# Swapping side chains on a minibinder for a DUF3870 protein

The target, a DUF3870 domain-containing protein from Eubacteriales: MEGKTHLFSGHAQLPKGIPMRDHLDRATALLEVDLERHIVVKASFITVLPHTSEFLSSIVKGYDLTQGIGPLIREIEGRAHLNSIRAFCKATEIAYEHYREYIKMLNSVDLDEAGFKSHC

The starting minibinder, 89 residues long: VSEKEIEELVKQLPTSEEFVEWHKRFMFKLSRFMREEKIEDYDVDYIIRYDENGNAEPVEVKVKENVDYEKRLELIEKATIEVLEEMKQ

Predicted complex (target, then binder):
Amino acid sequence: MEGKTHLFSGHAQLPKGIPMRDHLDRATALLEVDLERHIVVKASFITVLPHTSEFLSSIVKGYDLTQGIGPLIREIEGRAHLNSIRAFCKATEIAYEHYREYIKMLNSVDLDEAGFKSHC
Amino acid sequence: VSEKEIEELVKQLPTSEEFVEWHKRFMFKLSRFMREEKIEDYDVDYIIRYDENGNAEPVEVKVKENVDYEKRLELIEKATIEVLEEMKQ
Repeated sequence: MEGKTHLFSGHAQLPKGIPMRDHLDRATALLEVDLERHIVVKASFITVLPHTSEFLSSIVKGYDLTQGIGPLIREIEGRAHLNSIRAFCKATEIAYEHYREYIKMLNSVDLDEAGFKSHC
Repeated sequence: VSEKEIEELVKQLPTSEEFVEWHKRFMFKLSRFMREEKIEDYDVDYIIRYDENGNAEPVEVKVKENVDYEKRLELIEKATIEVLEEMKQ
């Protein structure tokens, strides 16, 4: 714990009518990122069952965010066969968007940005 | 008000492990309160910096305002306080 990480949250609505919705209204992803290396050092998913949370975390831990979020989402969807998985994928994407916005803010040395840049 | 209260709470949870445990309990409790009151729309989002001195700084805490805003803030505040009290025991 050297104080070099940032935690980014993402929340997405869980589908109505699935069992998890009896306990949680939102799928939650919490990504703790080493901003020097752009690596997810810890990932936490809030689910009803600890095994599910641990499994999702194991897929995300160590991911290099400079590769964009798409490969990670494909891996999650390909390995986690849950009726809630699209909500957790969306929550993960939202946390990634917060990370991207924060990085953009930190790297902005010029307040006169005029256009869009290619995205990854 | 509730954004400021959560910001202050984040400072009391200096490790990400403590914050994650608090947030897990918070989401379960808030979800129950929202169902009891039949409120469906709420979100709280975070960016937290964990520095090298062992401090947690809330970079951003955002509560989205929707229908029933004042009731939502009451329930968020209640869940925030109750979970923090439970973790101190």

The site spans the target's beta strands and the helices and loops beside them. The binder's first strand pairs with the target backbone around Thr5, Leu7 and Ser9. Its second helix lies across target Leu30, Ser44 and Ile46, and the connecting loop passes target Asp25 and Arg26.

All structures and outcomes here are computed, and none has been confirmed by experiment. Each step makes one or more swaps in the best design so far, called the reference. Residues belong to the binder unless marked as the target's.

Step 1. The binder bearing H23R/I48V is predicted to stick far worse than the starting design. His23 hydrogen-bonds to target His11 and rests against target Leu30 and Ile46, while Ile48 covers target Leu7. The variant cannot be placed reliably, and either swap could be responsible.

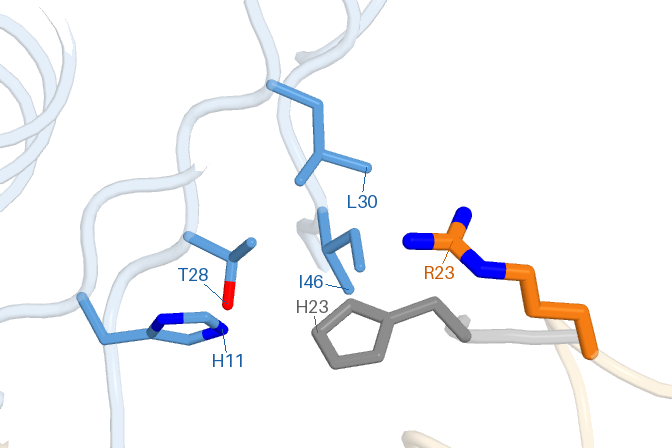
H23R overlaid on the earlier pose, with the old side chain gray, the new one orange, and target His11, Thr28, Leu30 and Ile46 blue. The close-ups each come from a single predicted structure, whose polar contacts are dashed; the discussion ignores those that don't recur across predictions.

Step 2. Variant E37N has higher predicted affinity and becomes the reference. Neither side chain at this helix position keeps steady contact with the target. Elsewhere, Glu52 settles against target Gly3 and Asp43 loses its salt bridge to target Arg26, which hardly explains the gain.

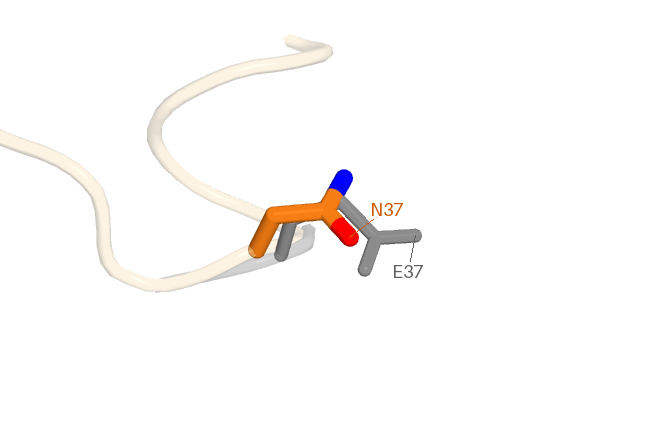
E37N, with no target residue near enough to draw.

Step 3. Basically, E40R pushes predicted binding sharply downward, leaving no trustworthy pose. In the loop, Glu40 forms a salt bridge with target Lys16 and a backbone hydrogen bond to target Arg26. An acidic side chain plausibly suits these positive neighbours.

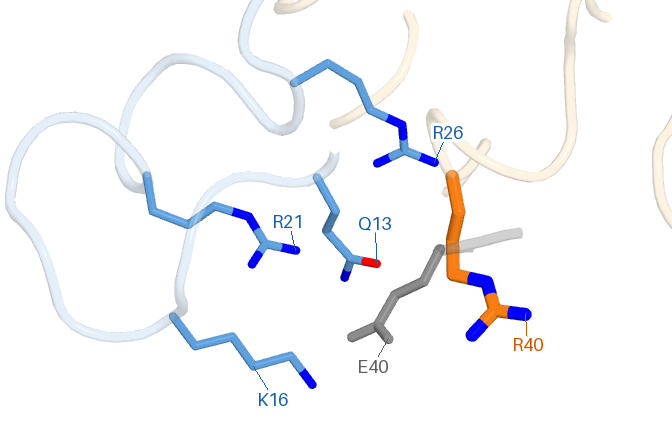
E40R overlaid on the earlier pose near target Gln13, Lys16, Arg21 and Arg26.

Step 4. Relative to the reference, I47G makes a far poorer predicted binder, with no clear placement. Ile47 reaches from the strand to target Phe8 and Tyr102. Glycine gives up that hydrophobic packing and may also loosen the strand.

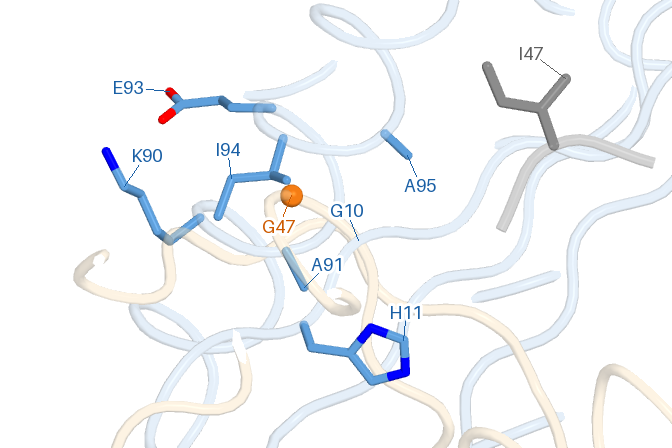
I47G overlaid on the earlier pose near target Gly10, His11 and Ile94.

Step 5. With Y42W in place, the reference is expected to be outperformed, so the swap is kept. Tryptophan loses tyrosine's hydrogen bond to target Asp25 but still lies against target Asp25 and Arg26, keeping the loop's backbone bond to the latter. Met27 also gains contact with target Ile46. The broader ring may cover this patch better.

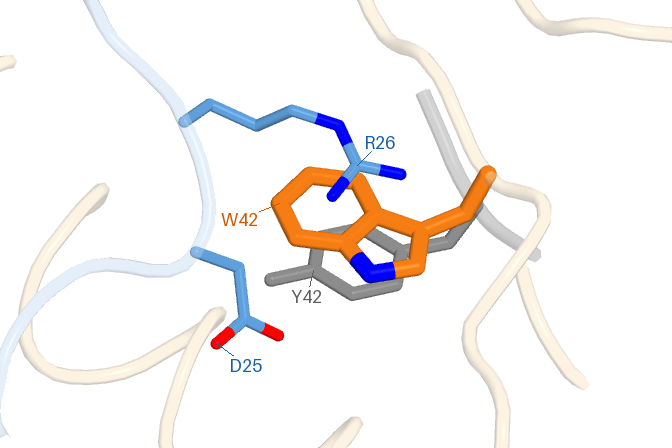
Y42W beside target Asp25 and Arg26.

Step 6. The binder bearing R49F/Y50M is predicted to stick worse than the reference. On the strand, Phe49 keeps arginine's contact with target His6 and adds target Lys4. Met50 retains the backbone pairing with target Thr5 but loses tyrosine's packing against target Leu7. Asp45 and Tyr46 also lose contacts with target Ser9. Neither swap can be blamed alone.

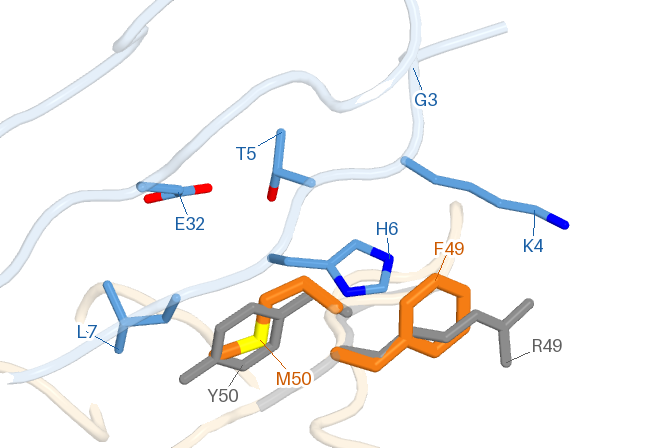
R49F/Y50M near target Lys4, Thr5, His6 and Leu7.

Step 7. Variant S31K has far lower computed affinity and no dependable pose. Ser31, on the helix, tucks against target Leu24 and Asp25 and hydrogen-bonds to the latter's backbone. Lysine is probably too long for such a close approach.

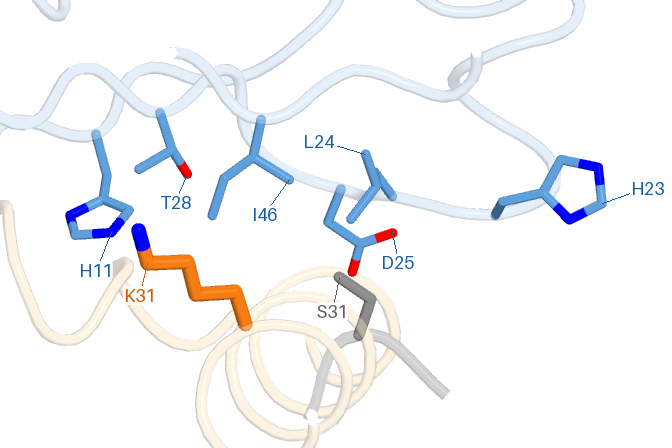
S31K overlaid on the earlier pose near target His23, Leu24 and Asp25.

Step 8. D45F basically leaves predicted binding where it is, and the reference stands. Phenylalanine drops Asp45's hydrogen bonds to target Ser9 and His11 while still touching target His98, and Arg35 ends up near the like-charged target Arg21. Those bonds from the strand seem dispensable, or the ring compensates for them.

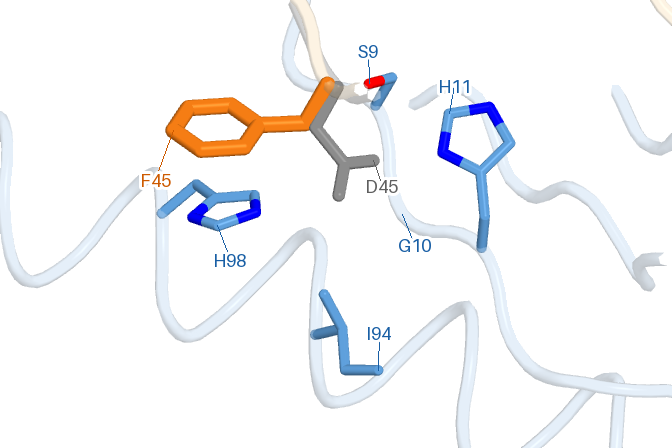
D45F beside target Ser9, His11, Ile94 and His98.

Step 9. Relative to the reference, D43F gives a much poorer predicted binder whose position is uncertain. In the current reference, loop residue Asp43 again forms a salt bridge with target Arg26. Step 2 improves despite losing that bridge, so phenylalanine's bulk or its effect on loop shape may matter too.

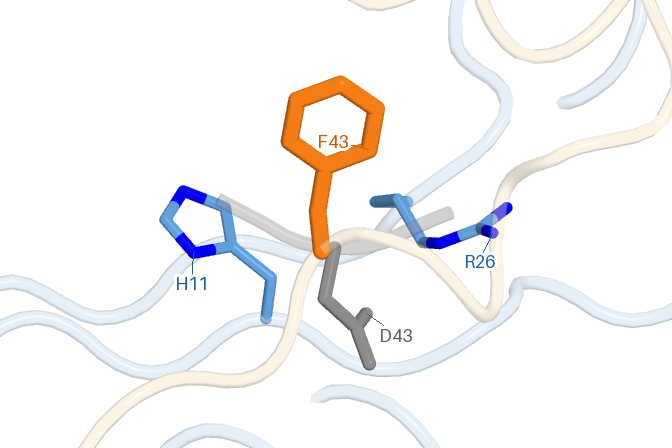
D43F overlaid on the earlier pose near target His11 and Arg26.

Step 10. If E40L goes in, the reference is expected to remain the better binder by far. Glu40 now holds target Arg26 only through its backbone, yet the leucine variant finds no convincing pose. Together with step 3, this suggests that the loop benefits from glutamate's negative charge.

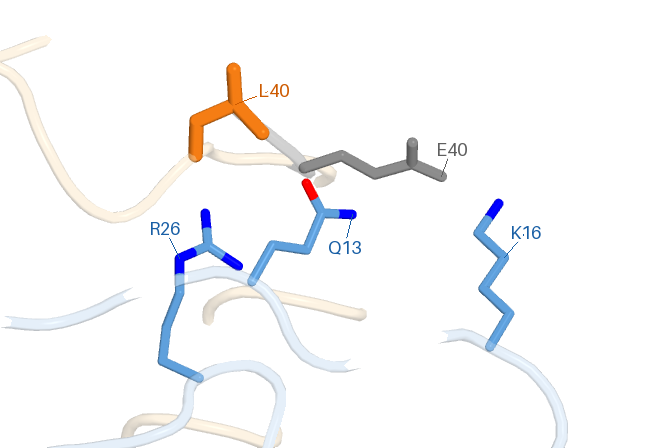
E40L overlaid on the earlier pose near target Gln13, Lys16 and Arg26.

Step 11. The binder bearing M34T/D51L is predicted to stick far worse and cannot be placed with confidence. Met34 on the helix only grazes target Asp25, and Asp51 on the strand just brushes target Gly3. Such light contacts do not explain the loss.

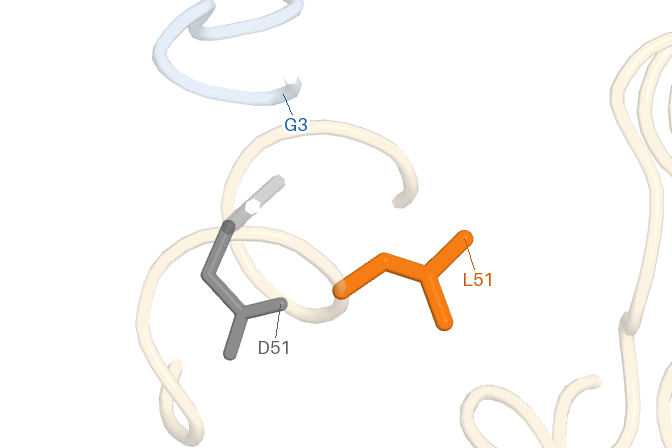
D51L overlaid on the earlier pose near target Gly3.

Step 12. Variant E17K/V44A has much lower modelled affinity, and its pose is unresolved. Glu17 on the helix forms a salt bridge with target Lys42, while the loop backbone at Val44 bonds to target His11. Charge repulsion is a reasonable suspect, but the swaps are not tested separately.

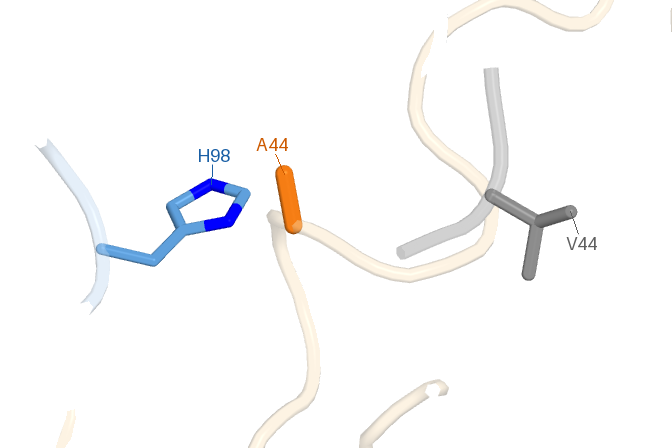
V44A overlaid on the earlier pose near target His98.

Step 13. In short, M27I/I48L drives predicted binding steeply down, with no reliable complex to inspect. Met27 on the helix fits against target His11, Arg26 and Ile46, and Ile48 both pairs with and leans on target Leu7. Both replacements are hydrophobic, so shape probably matters at one or both positions.

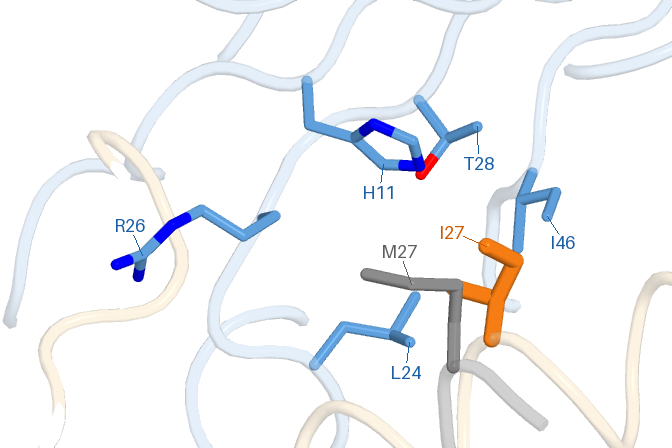
M27I overlaid on the earlier pose near target His11, Arg26 and Ile46.

Step 14. Compared with the reference, R49K makes a far poorer predicted binder with no settled pose. Arg49 lies against target His6. Lysine keeps the positive charge, so arginine's length or flat guanidinium group may be what counts.

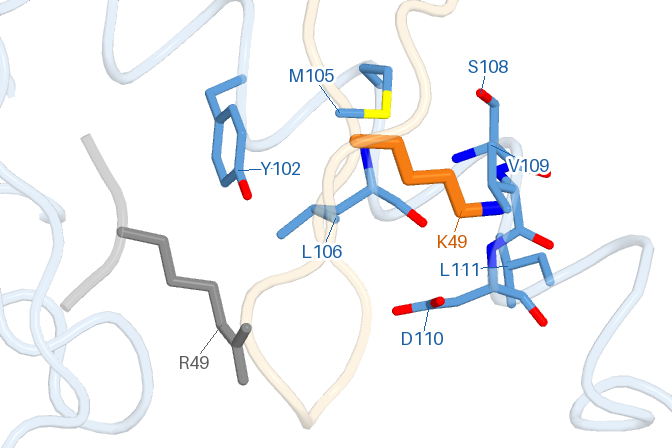
R49K overlaid on the earlier pose near target Tyr102, Met105 and Leu106.

Step 15. With S16V/V20F, the binder is expected to outperform the reference, and both helix swaps carry forward. Val16 trades serine's hydrogen bond to target Glu32 for packing against it. Where Val20 touches only target Ser44, Phe20 also reaches target Leu7, Leu30, Lys42 and Ala43. This wider coverage may outweigh the lost hydrogen bonds, including one from binder His23 to target His11, though neither swap is tested alone.

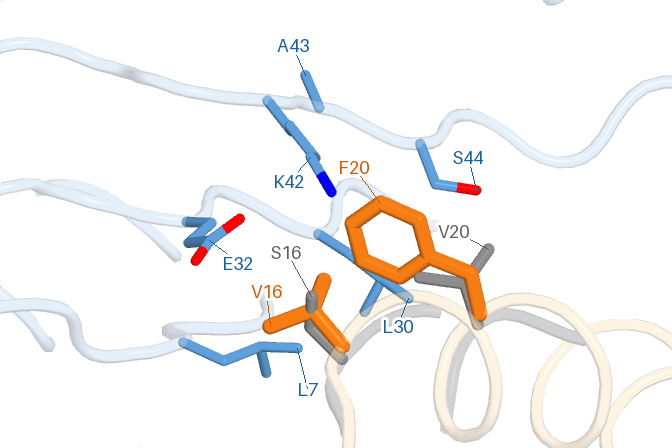
S16V/V20F beside target Leu7, Leu30, Glu32, Lys42, Ala43 and Ser44.

Step 16. The binder bearing D45N is predicted to stick about as well as the reference, so aspartate stays. Asparagine keeps the hydrogen bond to target Ser9 and the contact with target His98, but lets go of target Gly10 and His11. As in step 8, the negative charge appears optional.

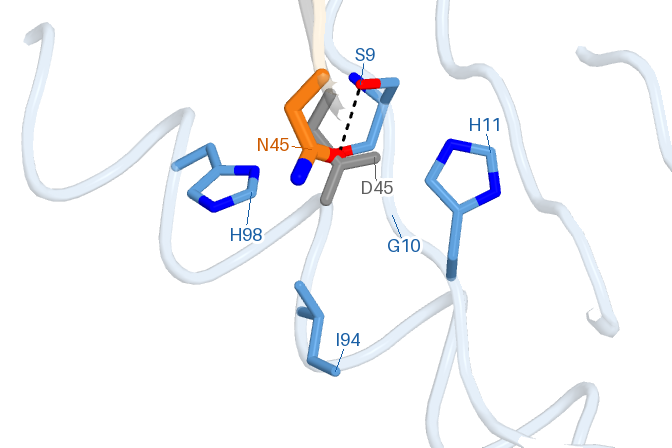
D45N beside target Ser9, Gly10, His11 and His98.

Step 17. Variant W42Y/Y50Q has far lower predicted affinity. Tyr42 regains its hydrogen bond to target Asp25 but loses the backbone bond to target Arg26. Gln50 stays paired with target Thr5 and adds a bond to the backbone of target Gly3. Undoing step 5 probably contributes, and losing the ring at position 50 may too.

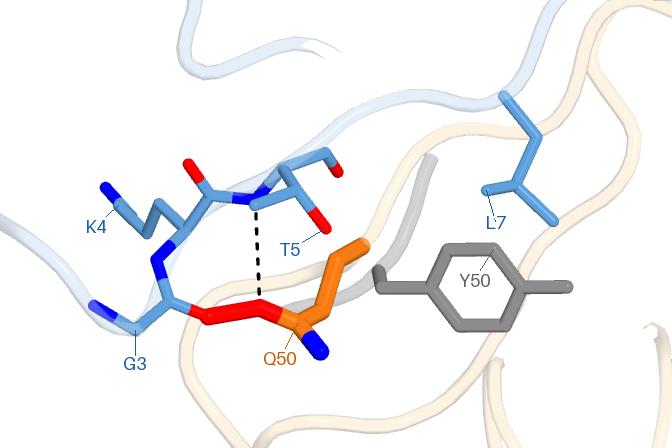
Y50Q beside target Gly3, Lys4, Thr5 and Leu7.

Step 18. Basically, R49P sends predicted binding a long way down. Proline still touches target His6, so the contacts do not explain the drop. It is a poor fit for most strands, but the lysine result suggests that losing arginine is itself costly.

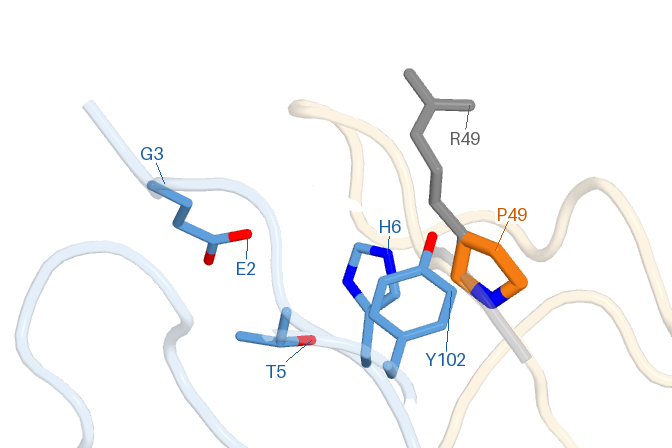
R49P near target Thr5, His6 and Tyr102.

The best design comes from step 15, carries S16V/V20F/E37N/Y42W, and is predicted to bind far better than the start, with a confidently modelled interface.

Its sequence: VSEKEIEELVKQLPTVEEFFEWHKRFMFKLSRFMRENKIEDWDVDYIIRYDENGNAEPVEVKVKENVDYEKRLELIEKATIEVLEEMKQ

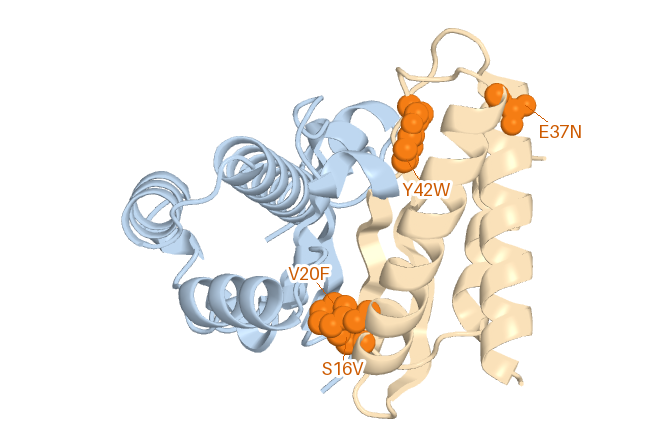
The final complex, with the target pale blue, the binder pale orange and the changed side chains as orange spheres.

The predictions favor a binder whose strand pairs with target Ser9, Leu7 and Thr5 through positions 46, 48 and 50, with hydrophobic Ile47 against target Phe8 and Tyr102, and arginine at 49. On the helix, they favor Val16 together with aromatic Phe20, which spreads over target Leu7 and Leu30, and a small serine at 31. The loop does best with acidic residues at 40 and 43 and tryptophan at 42, near target Arg26. Asn37 helps for unclear reasons, while position 45 accepts aspartate, asparagine or phenylalanine.

The same predictions argue against lysine at 31, arginine or leucine at 40, phenylalanine at 43, glycine at 47, and lysine or proline at 49. Glu17, His23, Met27, Ile48 and Tyr50 also look worth keeping, although the evidence for each comes only from paired swaps.